# Antibody Fv variants against a Rhizobiaceae tail assembly chaperone

The target is a tail assembly chaperone E/41/14-like protein from Rhizobiaceae, possibly a single domain of it.

Target sequence: MTTIKLSTPVEHSGVTYSEISFDDPTVGDLAAADLVKGETHQMLAVLSSMSGVPIPALKKIKAKEFAKFSKAIDLGNEPEPTTGE

Starting Fv (heavy chain HC, light chain LC, each numbered sequentially): VH: QVQLVQSGAEVKKPGASVKVSCKASGYTLSNHIIHWVRQAPGQRLEWMGWIQWLNGQTRYSQKFQDRVTITRDTSTTTAYMELSSLRSEDTAVYYCALTRGSLGPGRSTIWGQGTMVTVSS VL: DIVMTQSPDSLAVSLGERATINCKSSQSLLYDDDNIYYLAWYQQKPGQPPNLLIYWAVLQASGVPDRFSGSGSGTDFTLTISSLQAEDVAVYYCHQSYEEPFTFGGGTKVEIK

Co-folded model of the target and the binder:
Amino acid sequence: MTTIKLSTPVEHSGVTYSEISFDDPTVGDLAAADLVKGETHQMLAVLSSMSGVPIPALKKIKAKEFAKFSKAIDLGNEPEPTTGE
Amino acid sequence: QVQLVQSGAEVKKPGASVKVSCKASGYTLSNHIIHWVRQAPGQRLEWMGWIQWLNGQTRYSQKFQDRVTITRDTSTTTAYMELSSLRSEDTAVYYCALTRGSLGPGRSTIWGQGTMVTVSS
Amino acid sequence: DIVMTQSPDSLAVSLGERATINCKSSQSLLYDDDNIYYLAWYQQKPGQPPNLLIYWAVLQASGVPDRFSGSGSGTDFTLTISSLQAEDVAVYYCHQSYEEPFTFGGGTKVEIK
Repeated sequence: MTTIKLSTPVEHSGVTYSEISFDDPTVGDLAAADLVKGETHQMLAVLSSMSGVPIPALKKIKAKEFAKFSKAIDLGNEPEPTTGE
Repeated sequence: QVQLVQSGAEVKKPGASVKVSCKASGYTLSNHIIHWVRQAPGQRLEWMGWIQWLNGQTRYSQKFQDRVTITRDTSTTTAYMELSSLRSEDTAVYYCALTRGSLGPGRSTIWGQGTMVTVSS
Repeated sequence: DIVMTQSPDSLAVSLGERATINCKSSQSLLYDDDNIYYLAWYQQKPGQPPNLLIYWAVLQASGVPDRFSGSGSGTDFTLTISSLQAEDVAVYYCHQSYEEPFTFGGGTKVEIK
């Protein structure tokens, strides 16, 4: 389980998110990607299934903070390129 | 593994209050939300409100907002629902349910065993 | 409030046969552009709490047998039990978590024929 604290909390439907905890992904979480189109939206669907945090809330996270999620969360993907952030 | 264990059945008179407890065990709560839902005999489930674990923020169904109070105690990992000014139509099984991050059910949604509250004149 | 209407109210199905339960919402449950519907299906047996079967209209909850599947979009949703087992005798509820107050359908009682 990986926990990421948000420097800027986000709010959705009356719920405030100041940290997000992700379970290790299951095949069921990966199936959530089939509901959406586009690589970024597919990643959001998987992260939403792993954490329970709704996609609209994840979309409000600042892009630089969101980039930390992809690096901190092992989804079974190939190693990411180490380009400048 | 997470379990929700609720307090035992209660019998109340009209006008009294009831406070039902819901203890989470086997887990450290984080971005979890605890809902309270009731079911009168032979009726559909009816959502009453929720509490966000981390910050204690609550939302109540408009139907119950004047009579329901939802609280939590982080030291005992226990949520509470108190319903005041009880009437006979409040006779129901009261459930707590745990969702993670979301206000709706997801992969790790669990329910307590239910607490029967009987309101009789 | 979003009204959830289930049909039929009761259903008798032979062991091993398909059971189909319908749910209609009074408005779309699509929360954004991502084809995700905030619709769930629960199974409830007498004296027990609800047991989650399906979330986001189509995804199985943990530990749910493969014979349970969800489908639908917009306002029309279906729970299918592909091969009814004796332990599937229960009342089934649809539930929306799109907007407060969160609401449940009236239930469909499934029995062995």

All structures and binding outcomes here are predictions, with no measured affinities behind them.

## HC loops along the target's strands

The first variant is HC N55D, at a CDR-H2 asparagine that only grazes target Thr16. Predicted binding is unchanged from the start. The aspartate finds no lasting partner, so its charge probably has little to act on.

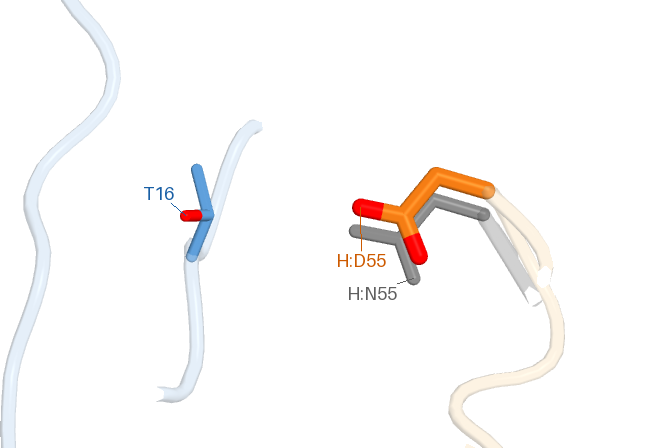
HC N55D near target Thr16, with the old side chain gray, the new one orange and target residues blue. The close-ups each come from a single predicted structure, whose polar contacts are dashed; some don't hold up in repeat predictions, and the text doesn't count them.

HC R100N replaces a CDR-H3 arginine that forms a salt bridge with target Asp23 and rests against Ser51. Predicted affinity holds level. The asparagine keeps the Ser51 contact and hydrogen-bonds to the target backbone at Ser21, Ser51 and Gly52, which may offset the lost bridge.

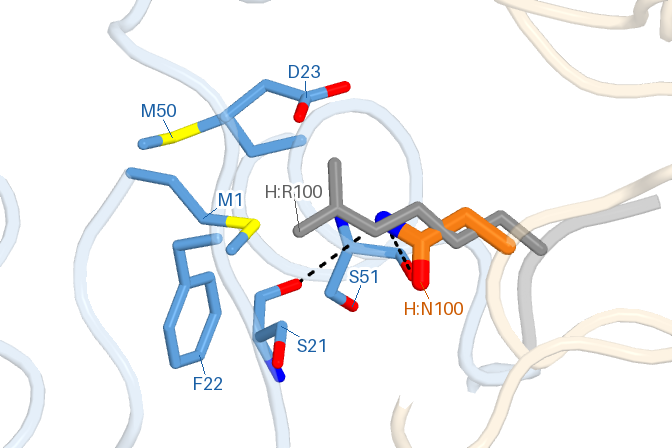
HC R100N with target Ser21, Asp23 and Ser51.

In HC N31M+L54N, Asn31 of CDR-H1 skims the target around Glu19 and Ser21, and Leu54 of CDR-H2 leans on Glu19. The pair is computed to be neutral. HC Met31 lies against target Tyr17 and Glu19 while HC Asn54 hardly reaches Ser18, so a gain and a loss may cancel.

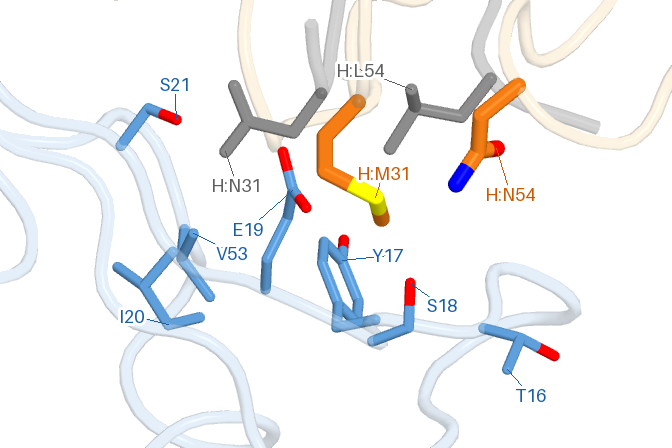
HC N31M+L54N with target Tyr17, Ser18 and Glu19.

## CDR-H3 and the surrounding loops

HC S102G+R107K alters a serine that sits against target Gly52, bonding backbone to backbone, and an arginine paired with target Asp29. Predicted affinity rises, and this becomes the best design so far. Glycine keeps the backbone bond, lysine keeps the salt bridge, and LC Trp56 gains contact with target Leu35. Smaller side chains may let the loop settle more easily, though neither swap is tested alone.

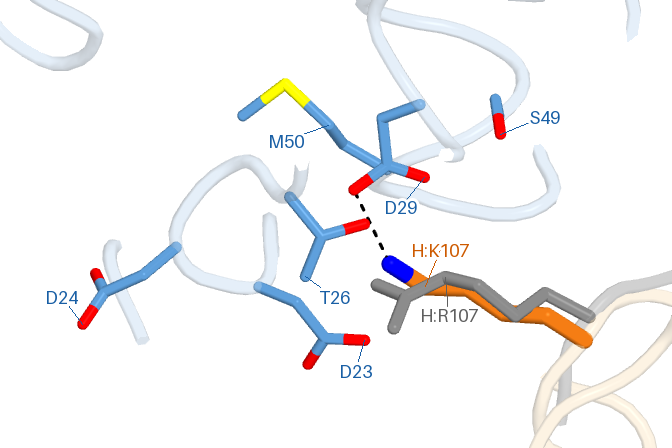
HC R107K with target Asp23 and Asp29.

Next comes HC Q52H+R100Y. HC Gln52 bonds to the backbone of target Thr16, while HC Arg100 now holds Asp23 and the backbone of Ser21 and Met50. The variant is inferior by the score to the best design so far. Histidine barely reaches the strand, and tyrosine engages target Ser21 and Ser51 but leaves Asp23. Either loss of polar contact could be responsible.

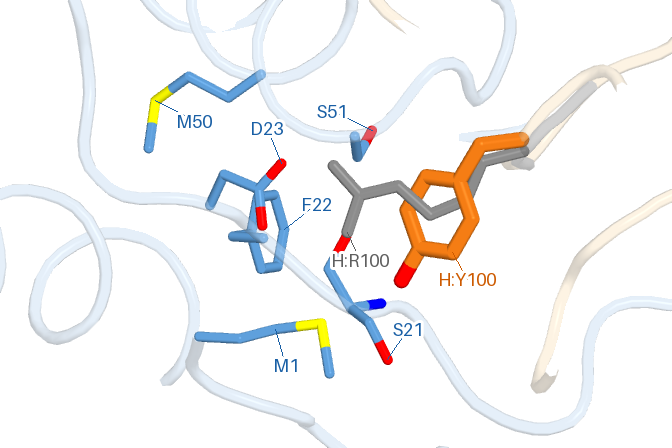
HC R100Y with target Ser21, Asp23 and Ser51.

HC S108F enlarges a residue with no stable target contact. Predicted binding stays the same. The phenylalanine also makes none, so its hydrophobic ring appears to go unused.

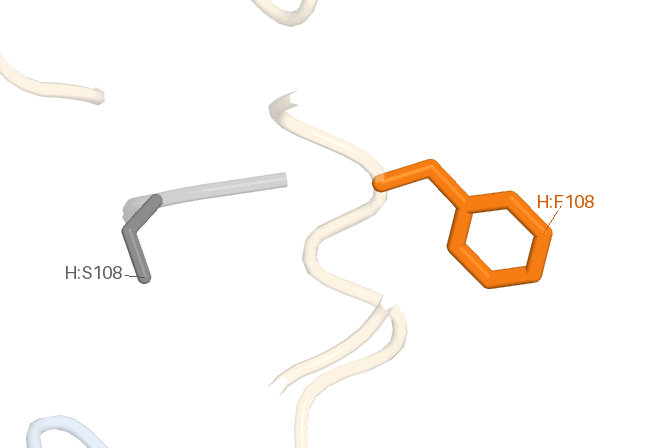
HC S108F, with the old binder laid onto the new pose and no target residue near enough to draw.

HC L54H+LC D34I changes the leucine on target Glu19 and a CDR-L1 aspartate against target Val36. Predicted affinity falls. The histidine only brushes target Thr16 and Ser18, while the isoleucine contacts Val36, His41 and Ile55. The added hydrophobic contact is evidently not enough, but the cost cannot be assigned to either swap.

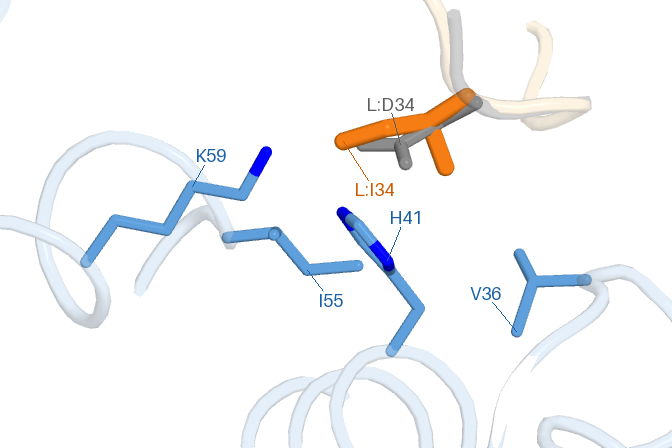
LC D34I with target Val36, His41, Ile55 and Lys59.

HC N31R+R100Y replaces the asparagine lightly touching target Glu19 to Ser21 and the arginine bridging to Asp23. Predicted binding is sharply reduced, and the complex cannot be modelled reliably enough to read contacts. Two bulky residues may crowd the same strand. Both variants carrying HC Tyr100 lose ground, though each includes another swap.

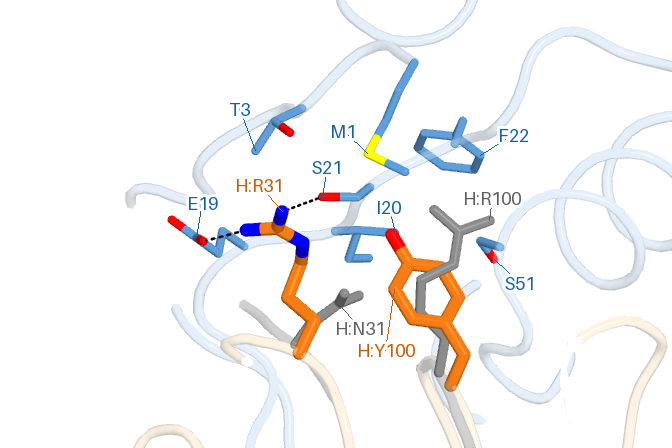
HC N31R+R100Y with target Glu19, Ser21 and Ser51.

## Edges of the HC and LC footprint

HC S30R lengthens a CDR-H1 serine in slight contact with target Glu19 and Ser21. Predicted affinity does not move. The arginine forms a salt bridge with Glu19 but also approaches target Lys5, so repulsion may cancel the attraction.

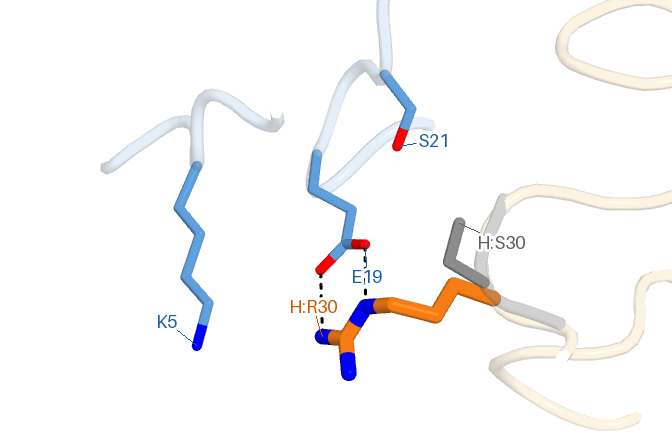
HC S30R with target Lys5, Glu19 and Ser21.

LC Y55E removes a framework tyrosine that hydrogen-bonds to target Ser49. By the score, the variant is on a par with the best design so far. Glutamate makes no persistent contact, suggesting that this bond contributes little.

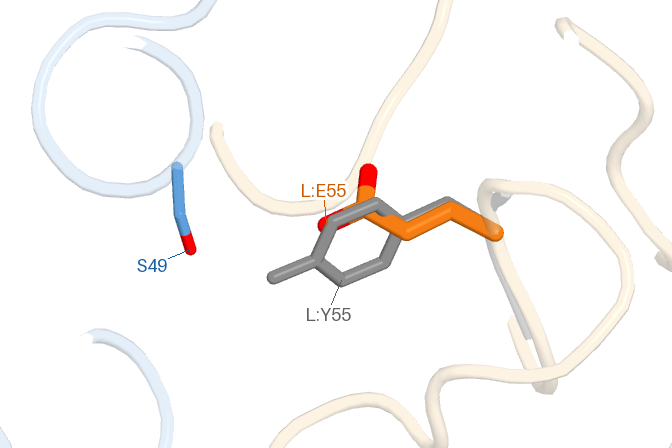
LC Y55E near target Ser49.

With LC N35I, the swap falls on a CDR-L1 asparagine that just reaches target Leu35. Predicted binding is unchanged. Isoleucine nestles against target Leu35 and Val36, a sensible hydrophobic match, and the contacts do not explain the lack of benefit.

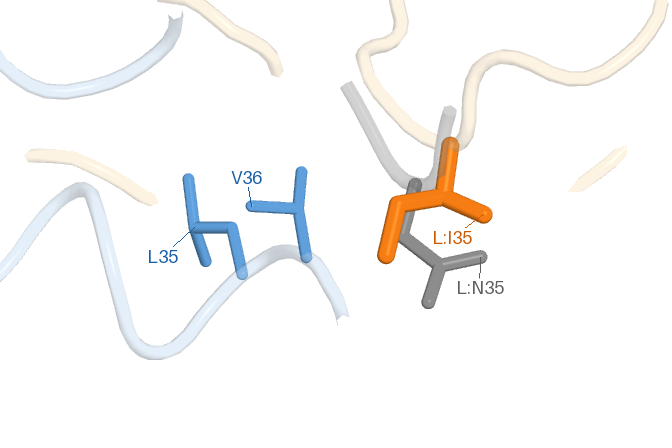
LC N35I with target Leu35 and Val36.

## The HC surface around target Val15 and Tyr17

HC Q52V gives up the glutamine that bonds to the backbone of target Thr16. The swap is computed to be neutral. Valine rests on target Val15, and HC Gln57 picks up a bond to the Thr16 backbone, plausibly covering the loss.

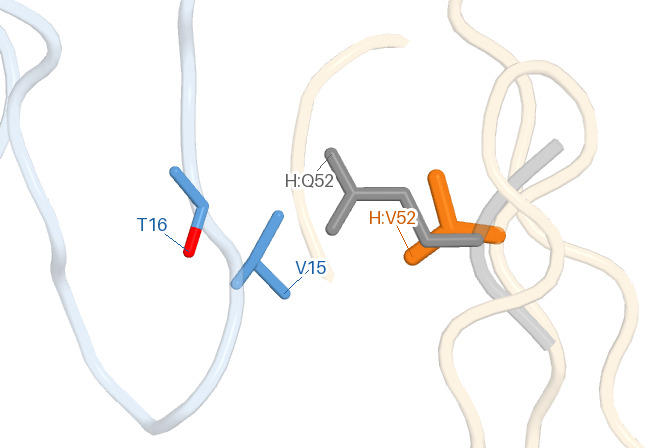
HC Q52V with target Val15 and Thr16.

HC Q52I+G102L changes that same glutamine and the glycine bonded to target Gly52. Predicted affinity drops. Both new side chains contact target Val15, while HC Ile33 and Leu103 lose it. HC Leu102 also touches target Ser13 and trades the Gly52 bond for one to Tyr17. The newcomers may displace existing packing more than add to it.

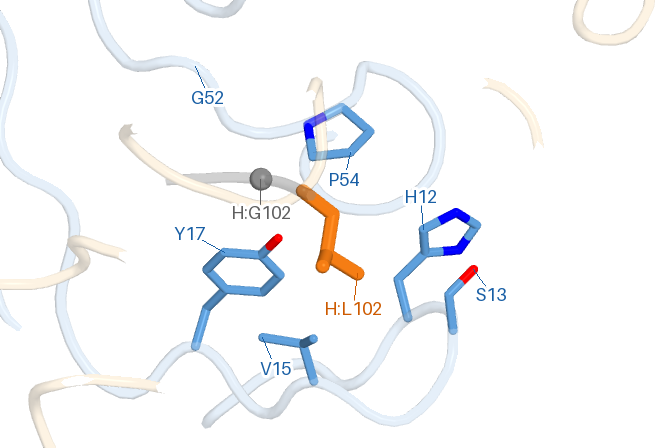
HC G102L with target Ser13, Val15, Tyr17 and Gly52.

HC L103V shortens a CDR-H3 leucine lying on target Val15. Predicted binding holds steady. Valine scarcely reaches Val15, and the bond from the HC Gly101 backbone to target Tyr17 disappears, so neither contact seems essential.

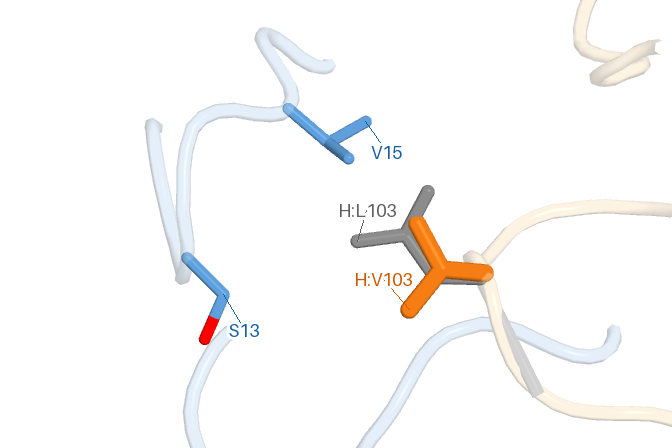
HC L103V with target Ser13 and Val15.

HC G101D adds a side chain to the glycine whose backbone bonds to target Tyr17. The swap is computed to be unfavorable. Aspartate presses against target Tyr17 and Val53, and HC Ile33 loses Val15. Placing a charge without a partner against these largely nonpolar side chains is a likely cost.

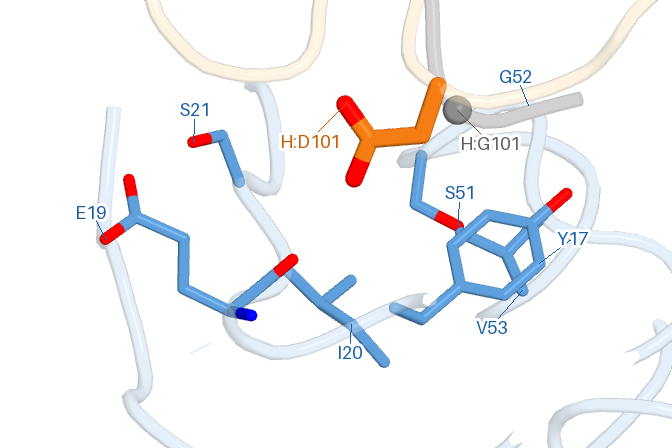
HC G101D with target Tyr17 and Val53.

## CDR-L1 and the HC loops

HC T109I+LC D34S pairs a threonine that has no regular target contact with the aspartate on target Val36. Predicted affinity is about the same. The isoleucine stays clear of the target, and the serine only skims Leu35 and Val36. A new backbone bond between LC Asn35 and target Leu35 may compensate for the lighter contact.

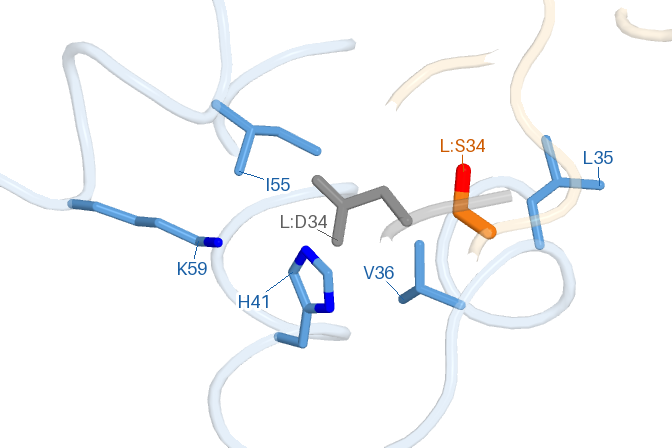
LC D34S with target Leu35 and Val36.

HC N31P returns to the asparagine loosely touching target Glu19, Ile20 and Ser21. Predicted binding is improved, making this the best design so far. Proline sits against target Ser21, HC Gln57 gains a bond to target Thr16, and HC Arg100 settles against target Ser51. The compact ring may steady CDR-H1 while fitting close to the strand.

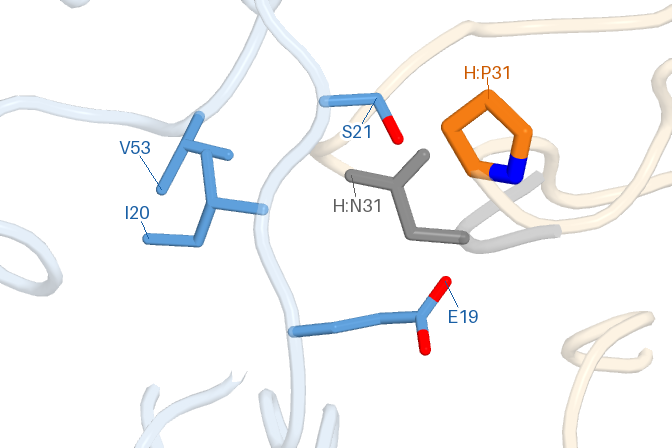
HC N31P with target Glu19, Ile20 and Ser21.

In HC P105M+LC D32E, the CDR-H3 proline has no consistent target contact, and the CDR-L1 aspartate barely reaches target Lys59. Predicted affinity falls below that of the best design so far. Glutamate forms a salt bridge with Lys59, but methionine only grazes the target near Gly52, and the backbones of HC Gly101 and Gly102 lose their bonds to target Tyr17 and Gly52. Removing proline may loosen the loop, though the swaps are not separated.

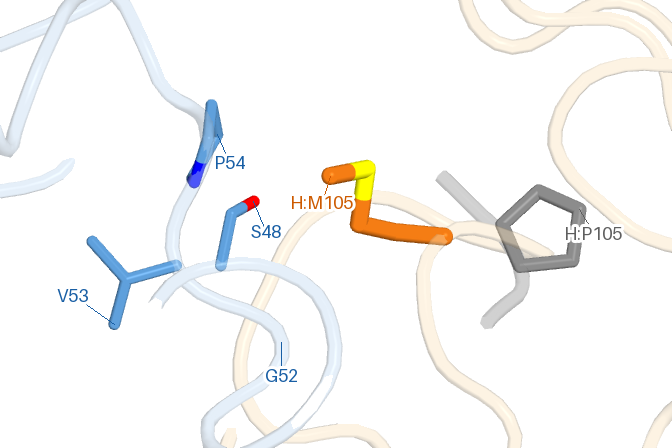
HC P105M with target Ser48, Gly52, Val53 and Pro54.

## The assembled interface

The overall best design carries HC N31P+S102G+R107K. Its predicted binding is far better than that of the start, with moderate confidence in the modelled interface.

Final sequence: VH: QVQLVQSGAEVKKPGASVKVSCKASGYTLSPHIIHWVRQAPGQRLEWMGWIQWLNGQTRYSQKFQDRVTITRDTSTTTAYMELSSLRSEDTAVYYCALTRGGLGPGKSTIWGQGTMVTVSS VL: DIVMTQSPDSLAVSLGERATINCKSSQSLLYDDDNIYYLAWYQQKPGQPPNLLIYWAVLQASGVPDRFSGSGSGTDFTLTISSLQAEDVAVYYCHQSYEEPFTFGGGTKVEIK

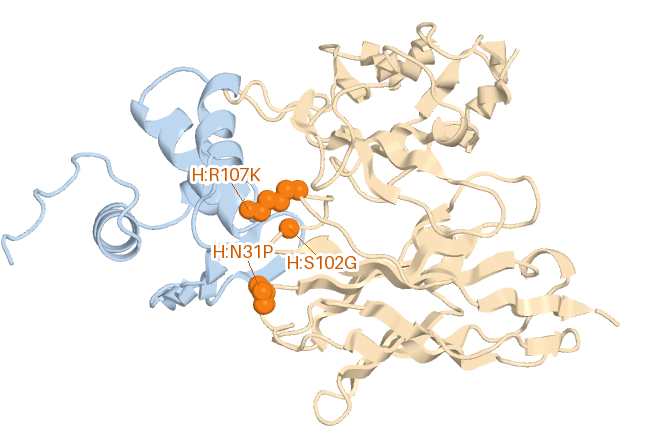
The whole final complex, with the target pale blue, the binder pale orange and side chains that differ from the start as orange spheres.

The predictions favor a compact CDR-H3 that meets the target with its backbone: HC Gly101 at target Tyr17 and HC Gly102 at target Gly52. HC Lys107 supplies positive charge to target Asp23 and Asp29. HC position 100 suits a polar residue able to bond to the target backbone, either arginine or asparagine. At HC position 31, proline against target Ser21 is the only single swap computed to be favorable.

Two hydrophobic patches support these contacts. HC Ile33, Trp50 and Leu103 cover target Val15, with HC Gln52 and Gln57 bonding to the adjacent strand and loop. LC Ile36, Trp56, Val58 and Leu59 surround target Leu35, while nearby LC Asp34 pairs with target Lys59.

The predictions argue against aspartate at HC position 101. Less certainly, since the swaps came in pairs, they disfavor tyrosine at HC position 100, extra bulk around target Val15 and replacing HC Pro105. An added salt bridge or hydrophobic contact at the rim does not by itself raise predicted affinity in these variants.